Reshaping a nanobody against a BglG antiterminator

The starting design is a nanobody of 125 residues, set against the transcriptional antiterminator BglG from Catenulispora, possibly just one domain of it.

Target: MPDTATWSNRLGSDHSEALANLVAGLTDHASAHRLGVSERTVQRRIRELMDWSSSANRMQLGHRAALAAVGDLSCLPLPRRRLPELPAGHTPDEAAMHLLRLLLADAAADRTLNMSASSIERRIRELMKLAGARSRAQLGWRATWWGWL

Starting nanobody: QVQLVESGGGSVQAGGSLRLSCAASGKISDFKTMGWFRQAPGKEREGVAALLVRSGYTYYADSVKGRFTVSLDNAKNTVYLQMNSLKPEDTALYYCAAYDRVLRLRDLVSAEGYWGQGTQVTVSA

Effects on binding are estimated from modeled structures, and neither the structures nor the effects have been tested experimentally. Residues are numbered sequentially along each chain, without an antibody numbering scheme.

The nanobody touches the target with all three CDR loops. In CDR1, K32 rests against the target's G147. In CDR2, R54 lies along the target's W148 and L149, near its positively charged R101, while L52, Y57 and Y59 cover the target's L67, V70 and G71. Y57 also touches the target's M1 and hydrogen-bonds to its T4 and L67 backbone. In CDR3, V102 and R104 meet the target's V70 and W145, and R106 forms a salt bridge with its D72. Every change is made to the nanobody, on the running best, which at first is this design.

1. What does R104K, in CDR3, do? Predicted binding is essentially unchanged. Lysine keeps arginine's contacts with the target's V70 and W145 and reaches its D72, but brings a positive charge near its R80. The nanobody's Y57 hydrogen bond to T4 and R106 salt bridge disappear. Either long, positive side chain seems to serve about equally, and the starting design stays.

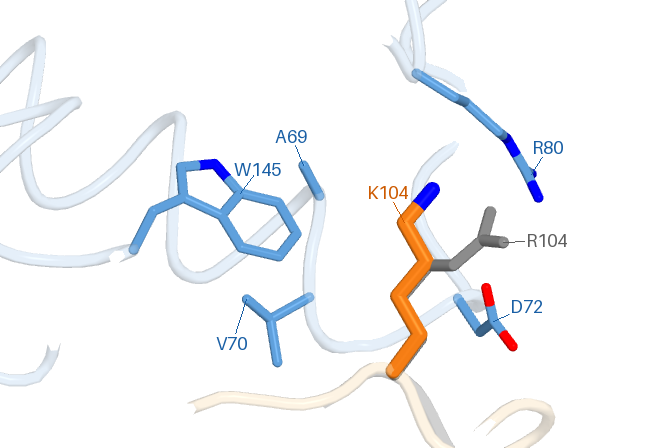
R104K beside the target's V70, D72, R80 and W145, with the old side chain gray, the new one orange and target residues blue. These views use one predicted model apiece and draw its polar contacts as dashes; the text counts only contacts that most of the models share.

2. What about the same swap further along, R106K? It is predicted to be neutral and is not kept. Arginine's salt bridge with the target's D72 is gone, lysine finds no lasting partner, and the Y57 bond to the target's T4 again drops out. Neither interaction appears essential.

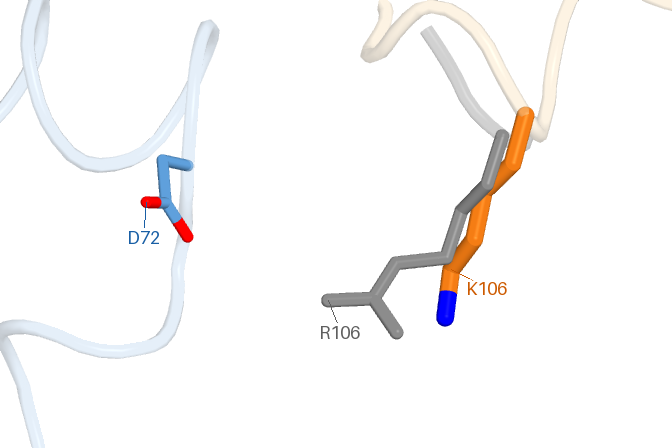
R106K with the target's D72.

3. How does S55W fare in CDR2? It ranks far lower. Serine only grazes the target's M1, L67 and L149, and with tryptophan the nanobody cannot be placed reliably. The large ring may simply have no room there.

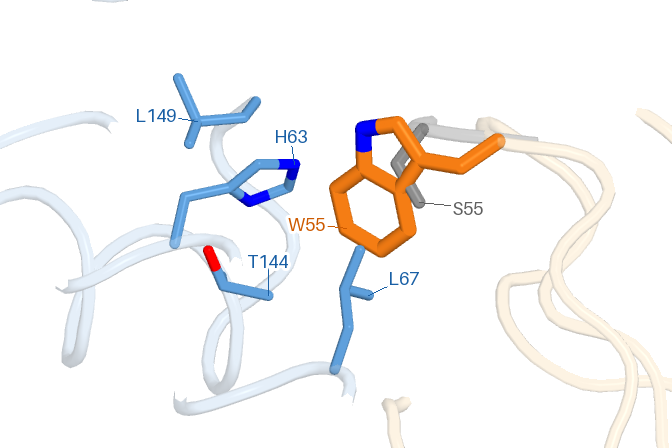
S55W among the target's H63, L67, T144 and L149.

4. What follows from L103P, in CDR3? Predicted binding is sharply reduced. Leucine merely brushes the target's V70, yet the proline design has no dependable placement. Proline restricts the backbone and removes an amide hydrogen, so it may disturb the loop that presents the neighboring residues.

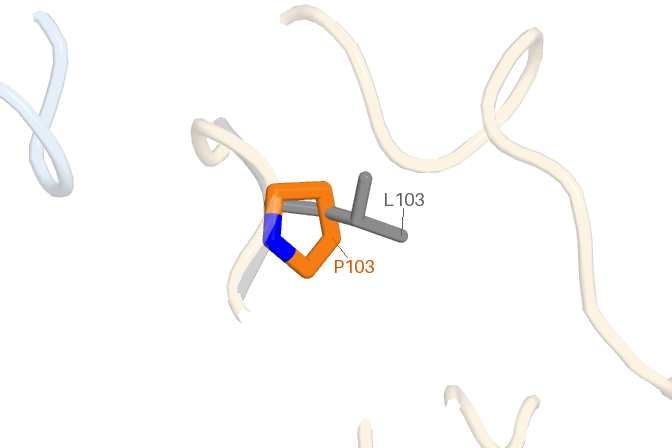
L103P, with no target residue near enough to be drawn.

5. How does the interface respond to Y59D, in CDR2? This design comes out far behind in the prediction. Tyrosine lies against the target's V70 and G71, whereas aspartate leaves the binding arrangement uncertain. A short, charged side chain is probably a poor cover for this nonpolar stretch of helix.

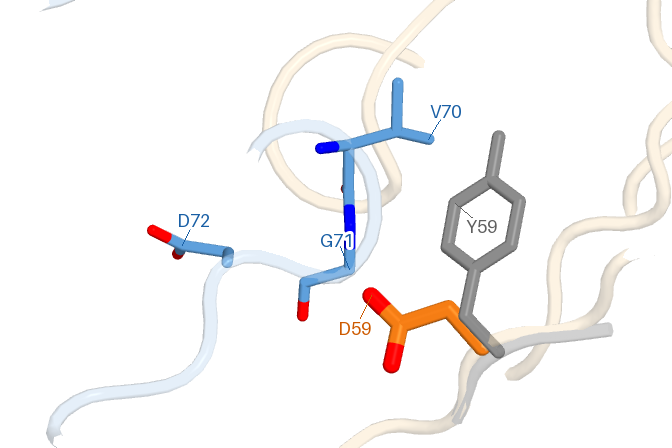
Y59D, laid onto the earlier design's pose, by the target's V70, G71 and D72.

6. And V102S, in CDR3? It is computed to be strongly unfavorable. Valine sits against the target's V70 and W145; with serine, no convincing complex emerges. Trading a branched hydrocarbon for a small hydroxyl group likely forfeits hydrophobic packing.

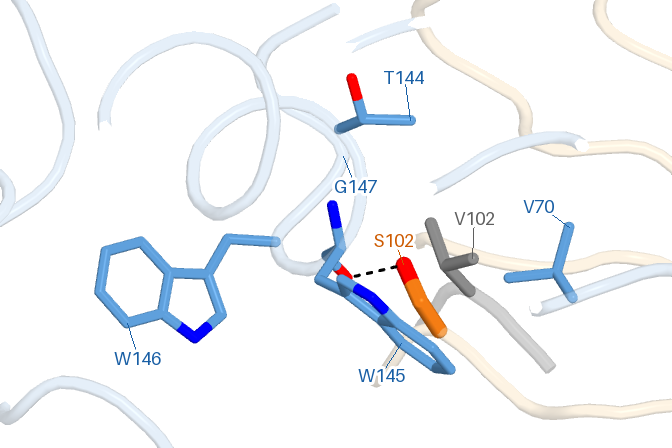
V102S near the target's V70, T144, W145, W146 and G147.

7. What happens with R101Q, next door in the nanobody? The predicted ranking holds about level. Neither arginine nor glutamine keeps in contact with the target, which suggests that this charge matters little. The starting design remains the running best.

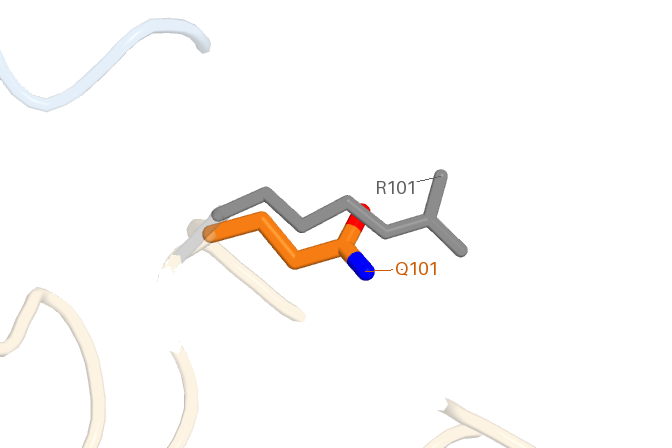
R101Q in the nanobody, with no target residue within drawing range.

8. What does Y59L bring? Predicted binding is reduced. Leucine holds tyrosine's contact with the target's V70 but gives up G71, and Y57 loses its hydrogen bond to the target's L67 backbone. A new salt bridge from the nanobody's R104 to D72 does not compensate. Hydrophobicity alone seems insufficient at this position.

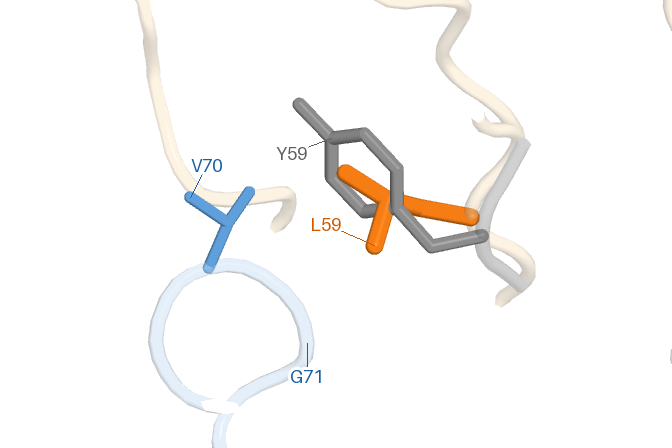
Y59L against the target's V70 and G71.

9. How does L52M+D107S, spanning CDR2 and CDR3, compare? The pair ranks lower. Methionine keeps leucine's contact with the target's V70 and adds L67, while position 107 has no persistent contact as aspartate or serine. The contacts do not explain the decline, and neither change can be singled out.

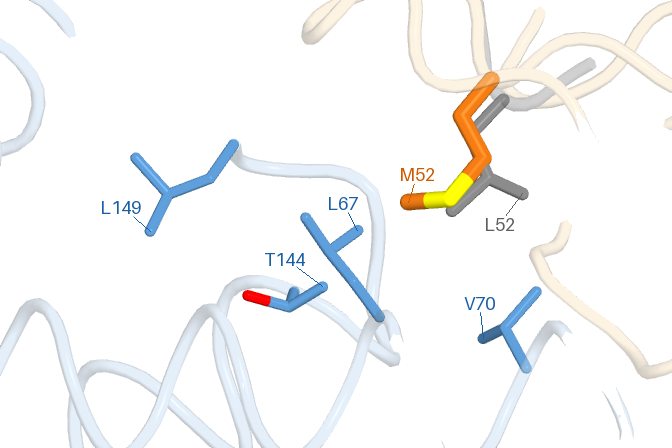
L52M with the target's L67, V70, T144 and L149.

10. What is the effect of K32Y, in CDR1? It is predicted to be deleterious. Both side chains rest on the target's G147, so the contacts offer no clear reason. Lysine's flexibility or charge may suit this loop better than a rigid ring does.

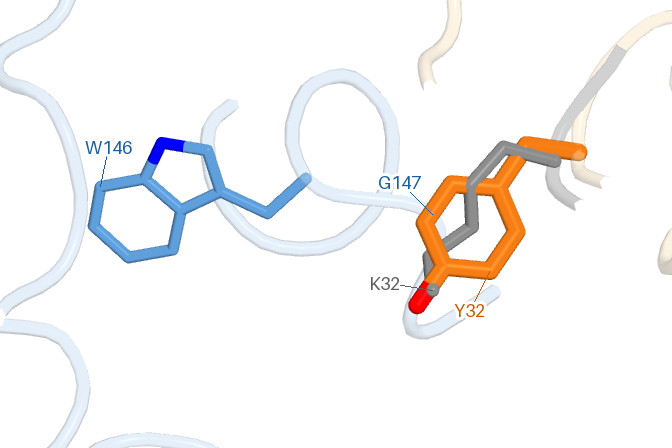
K32Y next to the target's W146 and G147.

11. Where does R104Q land? It comes out ahead in the prediction and becomes the running best. Glutamine preserves the packing against the target's V70 and W145 and adds a hydrogen bond to its A69 backbone, although the R106 salt bridge is lost. With the target's R80 nearby, a neutral residue may be more comfortable than arginine or lysine.

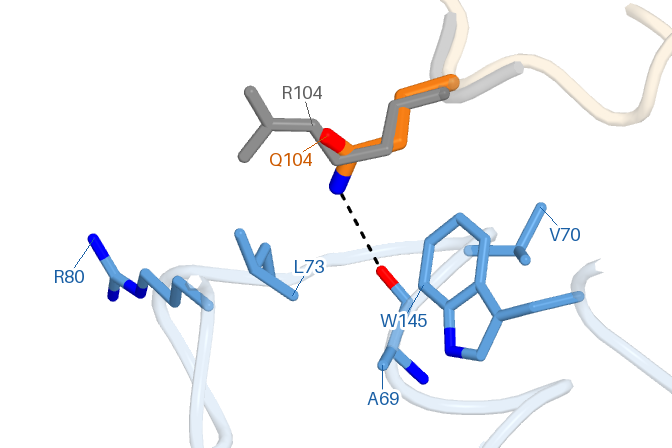
R104Q amid the target's A69, V70, L73, R80 and W145.

12. On that design, what does S55N+Q104P do? Predicted binding is improved, and both changes are carried forward. Where serine only skimmed the surface, asparagine presses against the target's L149 and hydrogen-bonds to its backbone. Proline gives up the bond to the target's A69 but stays against V70 and W145, while the nanobody's L52 eases away from V70. The A69 bond thus looks dispensable, though the gain cannot be assigned to either change alone.

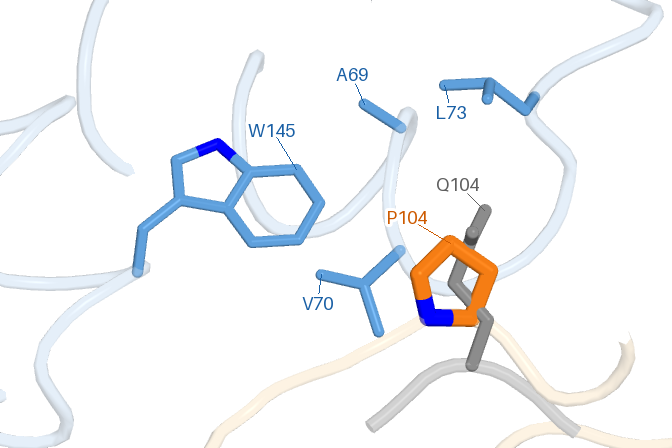
Q104P with the target's A69, V70, L73 and W145.

13. What comes of Y59I? It is computed to be unfavorable. Isoleucine touches the target's V70 and G71 as tyrosine does, but elsewhere K32 and Y57 lose hydrogen bonds to the backbone of the target's W146 and L67, respectively, and V102 leaves V70. Taken with the leucine and aspartate results, this suggests that tyrosine's broad ring helps seat the whole nanobody.

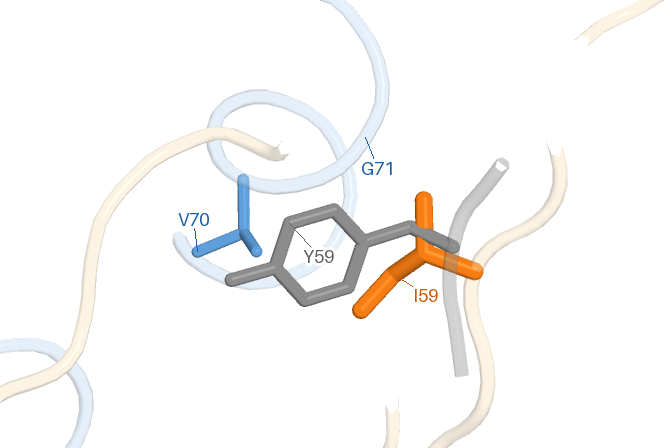
Y59I alongside the target's V70 and G71.

14. How does R54K+Y59R, both in CDR2, turn out? The design ranks far lower. R54 has been lying along the target's W148 and L149, and Y59 along V70 and G71; now the nanobody has no reliable placement. Losing tyrosine is a plausible cause, given the other replacements there, but lysine's share is unknown.

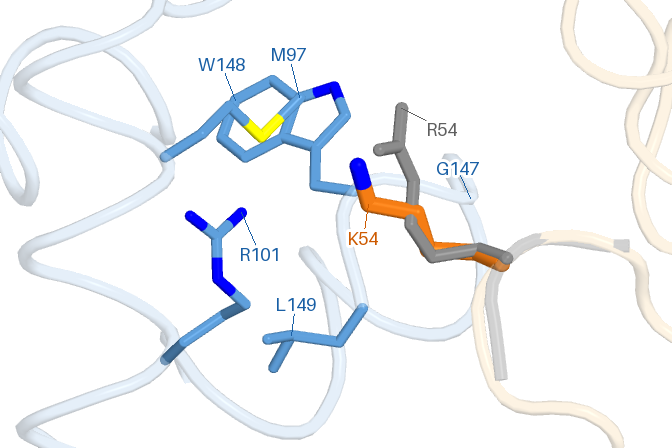
R54K by the target's M97, R101, G147, W148 and L149.

15. What results from L105F, in CDR3? It is predicted to be beneficial, and this becomes the running best. Leucine has no steady contact, whereas the backbone of F105 hydrogen-bonds to that of the target's V70. The nanobody's P104 now reaches the target's L83, and its D107 reaches R80. Y59 replaces Y57 in bonding to the L67 backbone, while the K32 bond to W146 and the V102 contact with V70 lapse. Since the new bond at 105 uses the main chain, the ring probably acts indirectly, by repositioning the loop.

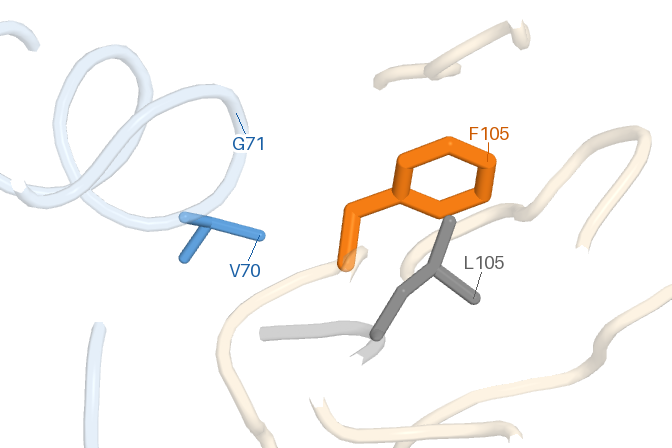
L105F near the target's V70 and G71.

16. And what of L52S, in CDR2? Predicted binding is greatly reduced, so leucine stays. It only lightly touches the target's L67, and serine makes no lasting contact. R54 gains a hydrogen bond to the target's G147 backbone, but N55 no longer packs against L149, nor D107 against R80. Leucine may support the surrounding loops more than its own contact suggests.

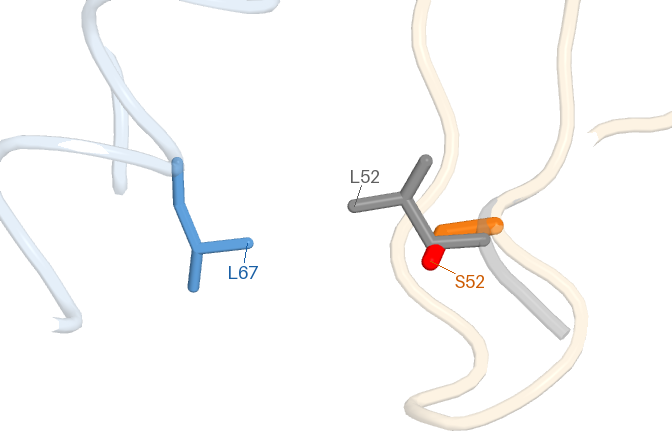
L52S with the target's L67.

The best design overall carries S55N+R104P+L105F. It ranks far higher than the start in the prediction, and its interface is modeled with confidence.

Final nanobody: QVQLVESGGGSVQAGGSLRLSCAASGKISDFKTMGWFRQAPGKEREGVAALLVRNGYTYYADSVKGRFTVSLDNAKNTVYLQMNSLKPEDTALYYCAAYDRVLPFRDLVSAEGYWGQGTQVTVSA

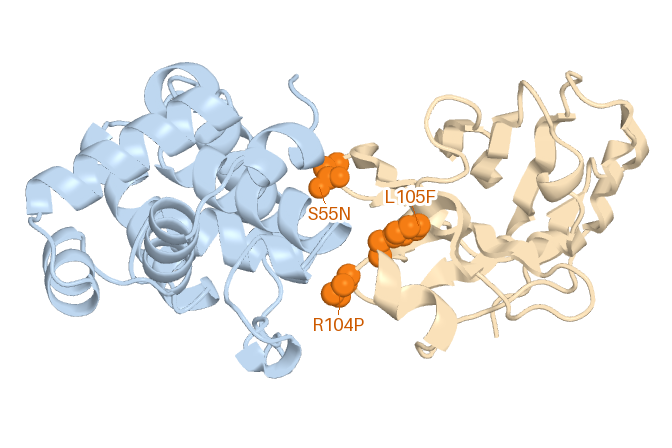
The final complex, with the target pale blue, the nanobody pale orange and the side chains that differ from the start as orange spheres.

What does this target want from a binder? The predictions favor nonpolar cover for its L67, V70, G71 and W145, supplied by the nanobody's Y57, Y59, V102 and an uncharged residue at 104, with L52 in apparent support. They also favor hydrogen bonds to the target's backbone, from N55 to L149, Y59 to L67 and F105 to V70. At the margins, the best design keeps K32 against the target's G147 and R54 along W148 and L149, and pairs D107 with R80 in a salt bridge. The arginines at the nanobody's 101 and 106 appear replaceable. The predictions argue against replacing tyrosine at 59, and against serine at 52 or 102, tryptophan at 55, tyrosine at 32 and proline at 103, even though proline is accommodated at 104.